# A nanobody against an S4 domain-containing protein

## The covered surface

The nanobody covered a helix face, short strands and neighbouring loops on its target, an S4 domain-containing protein from Erythrobacteraceae. Leucines and prolines made much of this surface hydrophobic, with a histidine and arginines alongside. All structures and binding outcomes here were computed, and none came from an assay.

Target: MRIDKLLWQLRLTRSRSLAHGLVEAGHVRRNGTRVVRASQDVAIGDTLTIPLPGGVRVIELVAYPVRRGPPAEARACYRALDPHPVRGIAAGEDQPPERGHP

Starting nanobody: QVKLQESGGGLVQPGGSLRLSCASSVPISSLIVMGWYRQAPGKQRELVAGIYSIGITYYADSVKGRFTISRDDAKNTVFLQMNSLTTEDTAVYYCNALDYDGDNPVFYWGQGTQVTVSS

Folding the sequences together gives this model.
């Protein structure tokens, strides 16, 4: 399944054009390797790294979505992995917005 | 190493406007996304607006239509134009950037600039 449609159907991006742009800019990684084409096929078992303004998402694909359905349907298609530790370089680290352990 | 420097904060009356700037020590075209967070006293830090290297923007619902994020690649600077300010916008505003450091995504933060909306 091509990566741009996949990211949009999984609700990992709010629009298909954002998914397309992030992939074409080389910002999305598949199995640790930069994806260079929005048409790149993603296989079940692949790990994706998706940097977003709200945080970095790391997922393992476990099924193909059949549509852009409700959030619960989308979440059933992937396993969320632990996010990469955020390494901030700032005076006094990120003032904790929320102390939920993500 | 990315260093971010905010400016443009201050005291403003309700209904007023401010323009925040965030200068980067590296070309902003090389960063994945830049944005603005804010933290009011007693509240959690929240994402306000973001702009990707590709020009696509994001806004929190609370600021949509009032705030505009933009970038000037030649000046290595991101701007937040804040219009129609209310007391609910009073916070420390932080500039933020995301980029890869090798294989790891890393957030970089500025030190923050105070915005106070008061009659």
């Amino acid at each position: 399944m091509r990566i741009d449609k996949l990211l949009w159907q999984l609700r990992l991006t709010r629009s298909r054009s954002l998914a397309h742009g992030l992939v074409e800019a080389g910002h999305v990684r598949r199995n640790g390797t930069r994806v260079v084409r929005a048409s790149q096929d993603v296989a079940i078992g692949d790990t994706l790294t998706i940097p977003l303004p709200g945080g970095v998402r790391v997922i393992e694909l476990v099924a193909y979505p059949v549509r852009r359905g409700p959030p619960a349907e989308a979440r059933a298609c992937y396993r969320a992995l632990d996010p990469h530790p955020v390494r901030g370089i700032a005076a006094g680290e990120d003032q904790p917005p929320e102390r939920g352990h993500p | 190493q990315v260093k971010l420097q905010e400016s443009g904060g201050g005291l403003v009356q309700p209904g007023g406007s401010l323009r925040l700037s965030c200068a980067s020590s590296v070309p902003i075209s090389s960063l994945i996304v830049m944005g603005w967070y804010r933290q009011a006293p007693g509240k959690q830090r929240e994402l306000v607006a973001g702009i990707y290297s590709i020009g696509i923007t994001y806004y929190a619902d609370s600021v949509k239509g009032r705030f505009t994020i933009s970038r000037d690649d030649a000046k290595n600077t991101v701007f937040l134009q804040m219009n129609s300010l209310t007391t609910e916008d009073t916070a420390v505003y932080y500039c933020n950037a995301l980029d890869y450091d090798g294989d790891n995504p890393v957030f970089y933060w500025g030190q923050g600039t105070q915005v106070t909306v008061s009659s």

Numbering ran sequentially along each chain, without an antibody scheme. Of the three binding loops, CDR1 lay against target His27 and Pro51, CDR2 covered the helix around target Leu18, and CDR3 reached target Arg29 and Val56. Each mutant was compared with the parent sequence, meaning the best design up to that point.

## CDR3 and its neighbouring loops

The first mutant changed binder asparagine 104 to leucine and proline 105 to leucine. Asn104 had grazed target His84, while Pro105 had rested on target Val56 and His84. The pair was worth a look, because it impaired predicted binding. No reliable model of the complex emerged, so contacts could not explain the loss.

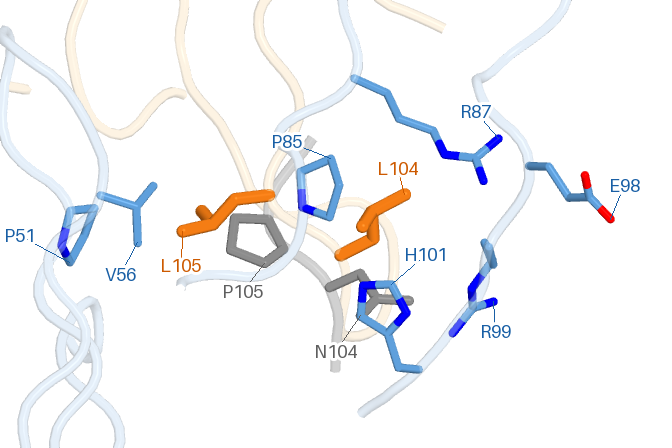
Proline 105 to leucine and asparagine 104 to leucine, with old side chains gray, new ones orange, and target residues including Pro51 and Val56 blue. Each close-up shows one of several predicted models, with close polar atoms joined by dashes; the description keeps to bonds found in a majority of the models.

The next mutant combined isoleucine 32 to asparagine, threonine 57 to tryptophan, tyrosine 100 to aspartate and phenylalanine 107 to tyrosine. Ile32 had touched target His27 and Pro51, and the Thr57 backbone had hydrogen-bonded to target Arg14. Tyr100 had bonded to the backbone of target His27 and leaned on Arg29, while Phe107 had met target Gly55 and Val86.

What happened to predicted binding was that it fell sharply. The binder's placement was uncertain, though putting small polar groups at packing positions 32 and 100 may have contributed.

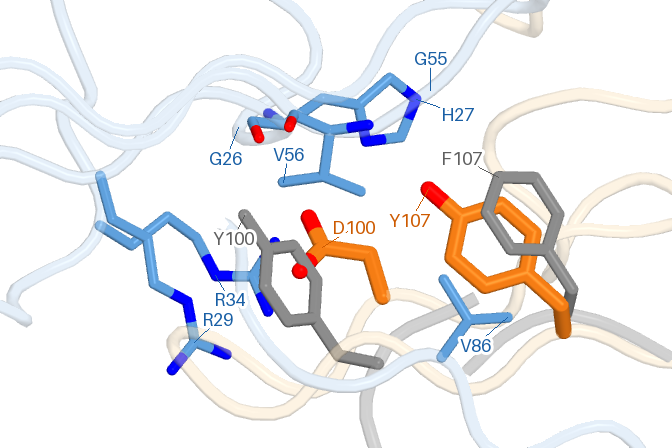
Phenylalanine 107 to tyrosine and tyrosine 100 to aspartate, overlaid on the parent's pose near target His27, Arg29 and Gly55.

Another mutant carried isoleucine 54 to histidine, proline 105 to leucine, valine 106 to glutamine and tyrosine 108 to phenylalanine. Ile54 had contacted target Gly21, Pro105 target Val56 and His84, and Tyr108 target Ile89, while Val106 had only brushed target Arg87. My read of the prediction was a large loss in affinity. Without a dependable structure, no single mutation could be blamed.

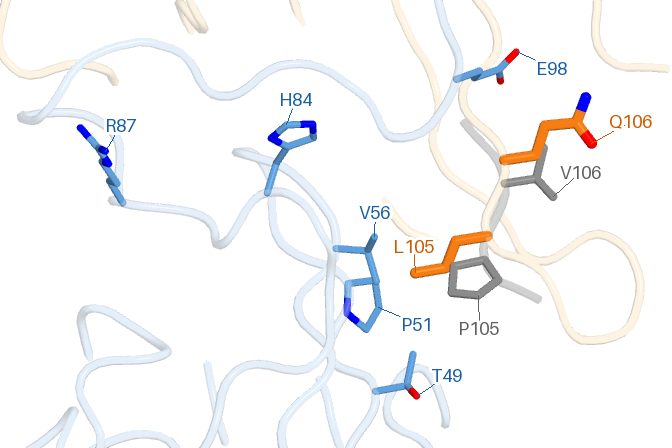
Proline 105 to leucine and valine 106 to glutamine, near target Val56, His84 and Arg87.

Then came isoleucine 32 to alanine, tyrosine 58 to histidine, tyrosine 100 to tryptophan and proline 105 to leucine. Ile32 had lain on target His27 and Pro51, Tyr58 on target Arg14, Tyr100 on target His27 and Arg29, and Pro105 on target Val56 and His84. This set deserved a look, because it greatly improved predicted binding, and it became the parent sequence.

The binder shifted, with Ala32 keeping both partners and His58 now meeting target Pro53. Trp100 retained the tyrosine's contacts and added target Thr49, while Leu105 covered target Pro51 and Val56. Binder Val33 gained target Pro51 and Leu52, and binder Tyr37 moved its hydrogen bond from the backbone of target Pro53 to that of Gly54.

Larger hydrophobic groups in CDR3, with a smaller one at position 32, plausibly fitted the strands more closely. The credit belonged to the combination, especially since Leu105 had also appeared in two losing mutants.

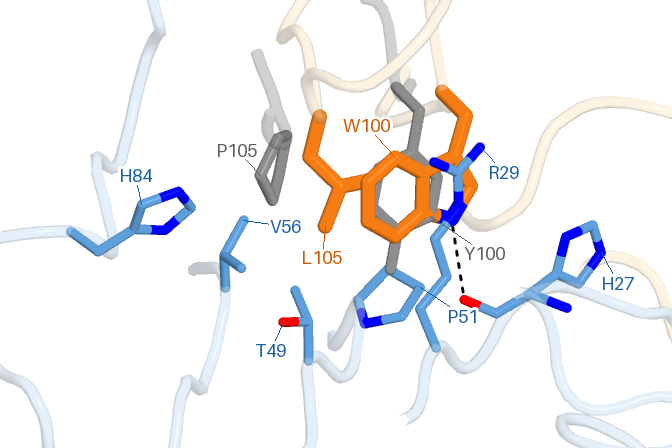
Tyrosine 100 to tryptophan and proline 105 to leucine, near target Arg29, Thr49, Pro51 and Val56.

## The loops around the target helix and His27

Serine 30 to phenylalanine, isoleucine 54 to threonine, isoleucine 56 to leucine and leucine 105 to threonine came together. Ser30 had skimmed target His27, both isoleucines had touched target Leu18, Ile54 had also met target Gly21, and Leu105 had covered target Pro51 and Val56. Predicted binding went down steeply. No trustworthy pose was found, but the threonines may have covered those nonpolar patches poorly.

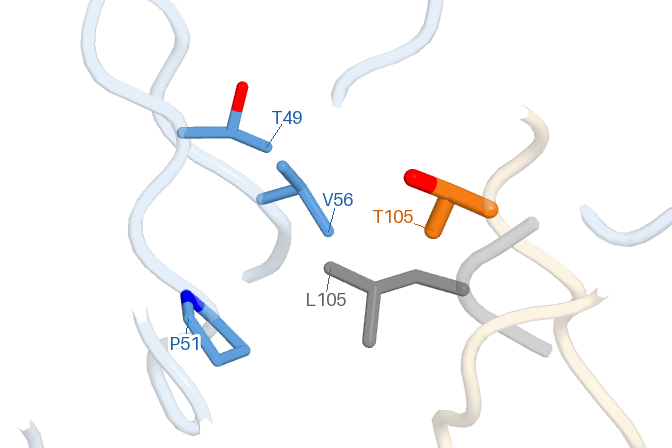
Leucine 105 to threonine, near target Thr49, Pro51 and Val56.

Alanine 32 to threonine was paired with tyrosine 52 to phenylalanine. Ala32 had sat against target His27 and Pro51, and Tyr52 had spanned target Leu18, Leu22, Leu52 and Pro53. My read was a large drop in predicted affinity.

Both new residues kept those partners, and Thr32 added a hydrogen bond to target His27. However, the binder moved, and its Val33 and Ser53 lost their packing on target Pro51 and His27, respectively. Either threonine's branching or the missing tyrosine hydroxyl could have disturbed the fit.

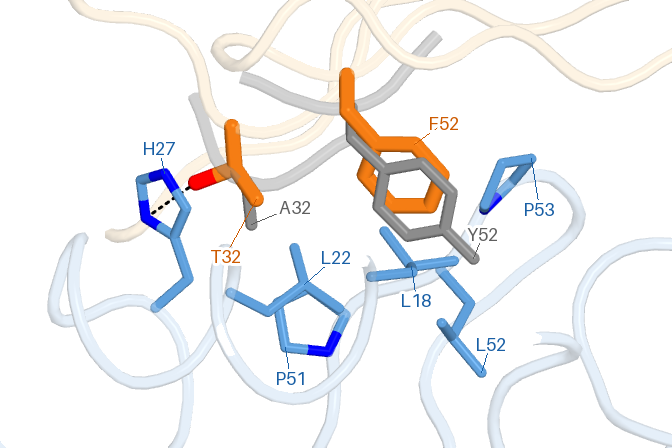
Tyrosine 52 to phenylalanine and alanine 32 to threonine, near target Leu18, Leu22, His27 and Pro51.

Serine 53 to arginine accompanied isoleucine 56 to threonine. Ser53 had nestled against target His27 and hydrogen-bonded to it, while Ile56 had rested on target Leu18. The pair merited attention, because it severely weakened predicted binding. The complex could not be modelled reliably. Arginine may have been too long for the serine's niche, or threonine too polar beside a leucine.

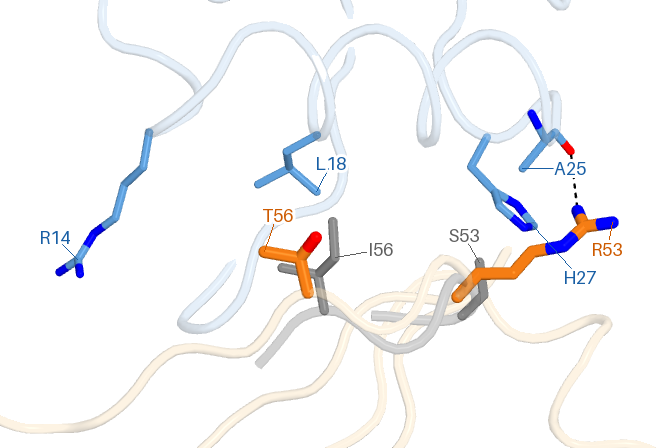
Serine 53 to arginine and isoleucine 56 to threonine, near target Leu18, Ala25 and His27.

## Backbone contacts and flanking side chains

Threonine 57 to tryptophan and glycine 102 to tryptophan altered residues whose backbones had hydrogen-bonded to target Arg14 and Arg29, respectively. What happened to computed binding was that it declined. In a shifted pose, Trp102 preserved its backbone bond, but Trp57 had no lasting contact. The large rings apparently supplied no packing to offset the lost bond.

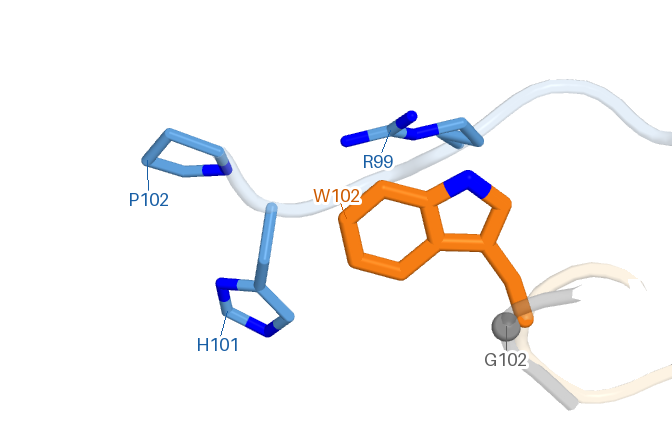
Glycine 102 to tryptophan, with target Arg99, His101 and Pro102.

Serine 53 to isoleucine came with phenylalanine 107 to glycine. Ser53 had bonded to target His27, and Phe107 had lain over target Gly55. I read the prediction as a loss in affinity. Ile53 only grazed target Ala25 and His27, and Gly107 had no stable partner, although binder Leu105 gained target Thr49. Losing the serine's hydrogen bond was a plausible cause, consistent with the arginine mutant.

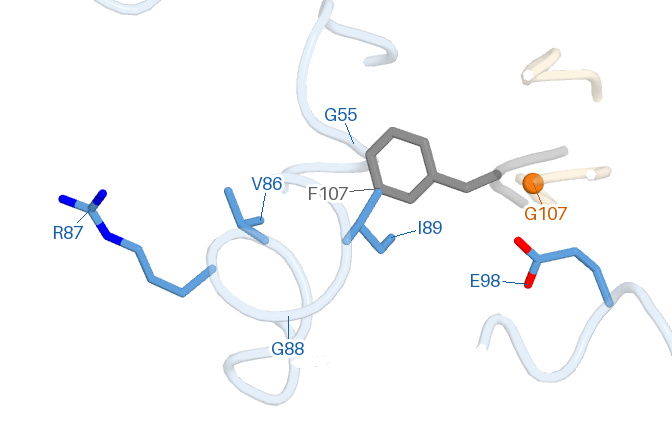
Phenylalanine 107 to glycine, near target Gly55 and Val86.

Alanine 32 to proline was combined with tryptophan 100 to phenylalanine. Ala32 had touched target His27 and Pro51, while Trp100 had bonded to the target's His27 backbone and covered its Arg29 and Thr49. This mutant was worth examining, because it greatly impaired predicted binding. Its pose was unresolved, but phenylalanine's side chain could not donate that hydrogen bond, and proline may have strained CDR1.

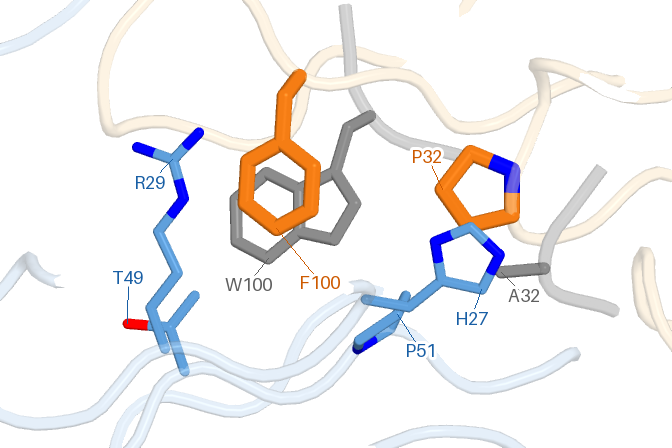
Tryptophan 100 to phenylalanine and alanine 32 to proline, near target His27, Arg29, Thr49 and Pro51.

Isoleucine 56 to valine arrived with asparagine 104 to leucine. Ile56 had contacted target Leu18, whereas Asn104 had no consistent partner in this parent. Predicted binding went up, and both mutations entered the parent sequence. The pose shifted, with binder Val56 still on target Leu18 and Leu104 still unengaged. A shorter hydrophobic side chain seemed sufficient at position 56, but the contacts did not explain the gain.

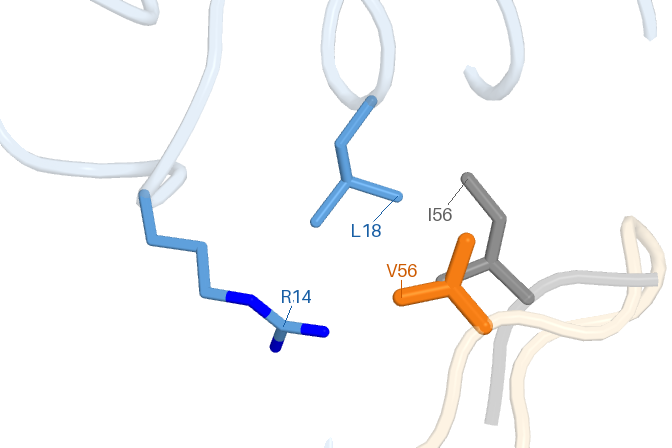
Isoleucine 56 to valine, near target Arg14 and Leu18.

Next were isoleucine 28 to valine and phenylalanine 107 to histidine. Ile28 had made no lasting target contact, and Phe107 had rested on target Gly55 and Val86. My read was a gain in predicted affinity, and this mutant became the parent sequence.

Val28 remained unengaged, and His107 only brushed target Gly55 and Glu93. As the binder moved, its Tyr37 gained packing on target Gly54 and its Leu98 lost target Val56. That resettling may have helped, though neither mutation was tested alone.

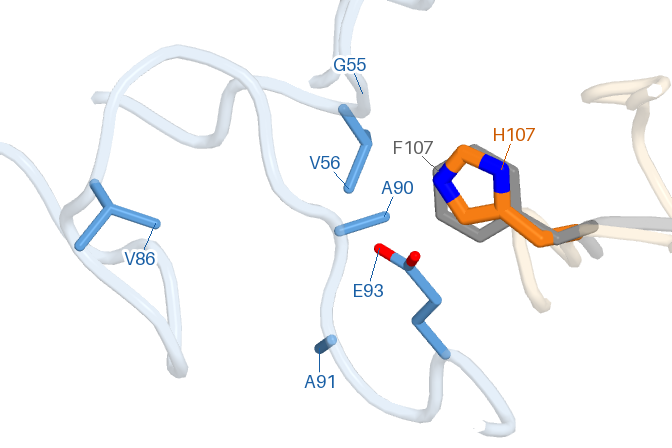
Phenylalanine 107 to histidine, near target Gly55, Val86 and Glu93.

## CDR2 and the patch around target Pro53

Glycine 50 to glutamate was paired with tyrosine 52 to asparagine. Gly50 had just reached target Pro53, while Tyr52 had covered target Leu18, Leu22, Leu52 and Pro53. What happened to predicted binding was that it dropped heavily. No convincing pose emerged, but losing an aromatic ring and adding a charge probably suited this hydrophobic patch poorly.

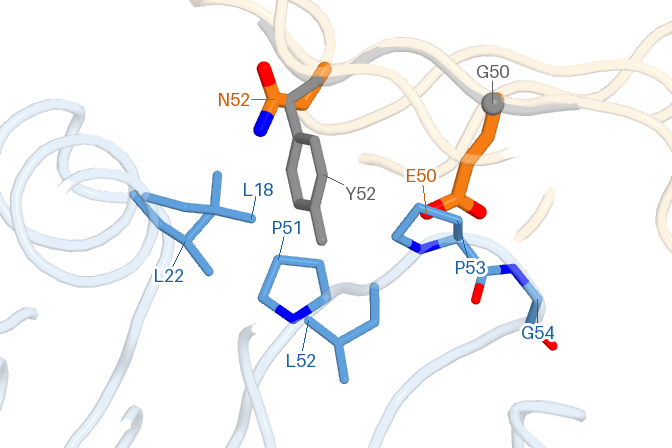
Tyrosine 52 to asparagine and glycine 50 to glutamate, overlaid on the parent's pose near target Leu18, Leu22 and Pro53.

Alanine 32 to serine joined isoleucine 54 to methionine. Ala32 had met target His27 and Pro51, and Ile54 target Gly21. The pair was worth a look, because it left predicted binding about the same, and the parent sequence was retained. Ser32 kept its packing and hydrogen-bonded to target His27, Met54 added target Leu22, and binder Trp109 gained target Pro97. The costs of stripping water from serine and ordering a flexible methionine may have offset these additions.

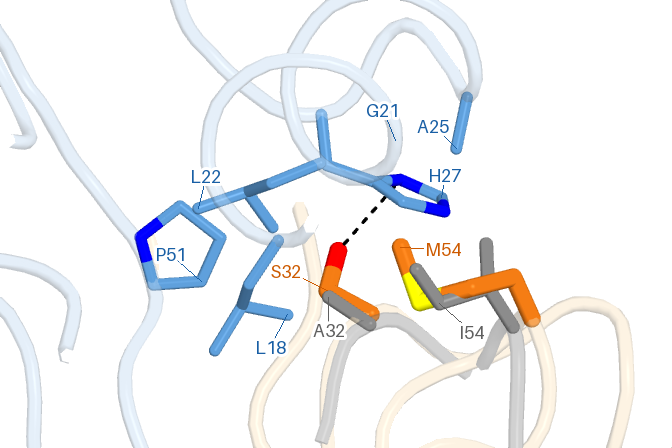
Isoleucine 54 to methionine and alanine 32 to serine, near target Gly21, Leu22, His27 and Pro51.

Tyrosine 52 to phenylalanine returned alongside leucine 98 to serine. Tyr52 had occupied the target's leucine patch beside Pro53, and Leu98 had contacted target Pro51 and Gly55. I read this as a large loss in predicted affinity. The pose shifted, with Phe52 keeping the same partners and Ser98 scarcely reaching target Pro51. Lost packing at position 98 was a likely contributor, although both Phe52 mutants fared badly, so the tyrosine hydroxyl may also have mattered.

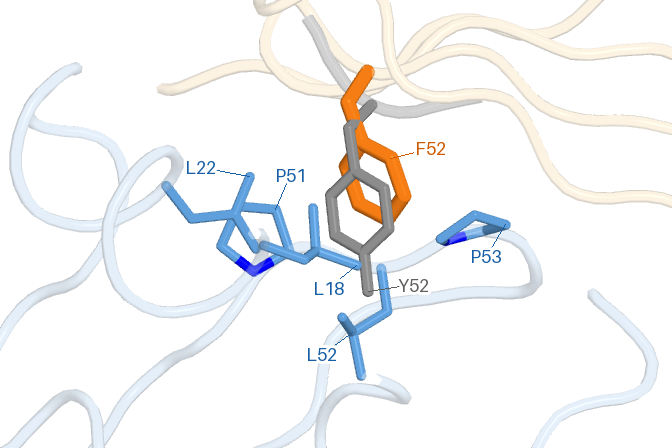
Tyrosine 52 to phenylalanine, near target Leu18, Leu22, Leu52 and Pro53.

Glycine 50 to isoleucine came with valine 56 to threonine. Binder Gly50 had grazed target Pro53, and binder Val56 had leaned on target Leu18. Computed binding went down sharply.

Ile50 pressed against target Pro53, while Thr56 hardly met target Leu18. In the shifted pose, binder Val33 lost target Leu52, and binder Tyr37 lost both its hydrogen bond and its packing with target Gly54. Bulk at position 50 may have displaced that target loop, and threonine again seemed a poor partner for leucine.

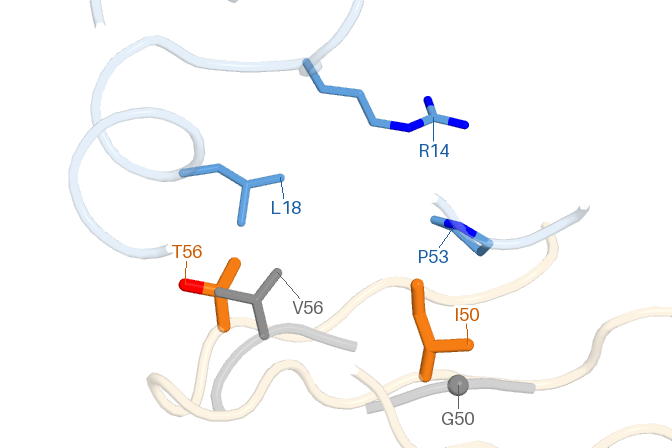
Valine 56 to threonine and glycine 50 to isoleucine, near target Arg14, Leu18 and Pro53.

## The whole interface

The best design carried Val28, Ala32, Val56, His58, Trp100, Leu104, Leu105 and His107. It was predicted to bind far better than the start, with a confidently modelled interface.

Final nanobody: QVKLQESGGGLVQPGGSLRLSCASSVPVSSLAVMGWYRQAPGKQRELVAGIYSIGVTHYADSVKGRFTISRDDAKNTVFLQMNSLTTEDTAVYYCNALDWDGDLLVHYWGQGTQVTVSS

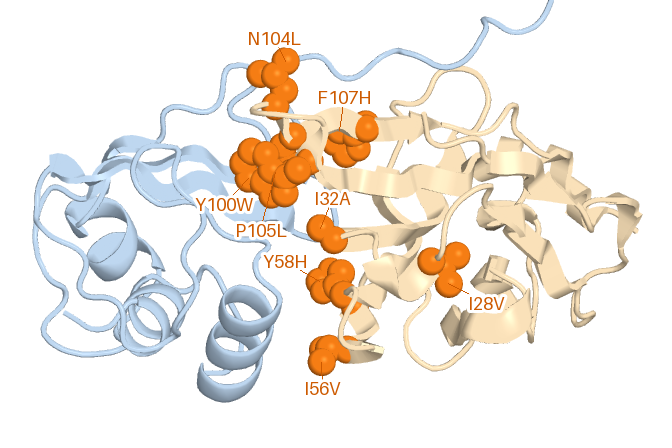
The final complex, with the target pale blue, the binder pale orange and side chains differing from the start as orange spheres.

The predictions favored hydrophobic cover for the target's helix and its stretch from Pro51 to Val56, supplied by binder Val33, Leu47, Tyr52, Leu98 and Leu105. Nonpolar side chains also suited binder positions 54 (isoleucine or methionine) and 56 (valine or isoleucine). Around this core, binder Ser53 and Trp100 hydrogen-bonded to target His27, and Tyr37 to target Gly54. Binder Asp103 formed a salt bridge with target Arg29, while the Thr57 and Gly102 backbones held target Arg14 and Arg29.

Because mutations came in groups, preferences at single positions remained inferences. On the binder, the predictions favored alanine or serine at 32, glycine at 50, tyrosine at 52, serine at 53 and a large aromatic hydrogen-bond donor at 100. They argued against bulk at 50, 53 or 57, and against small polar replacements at 56, 98 or 105.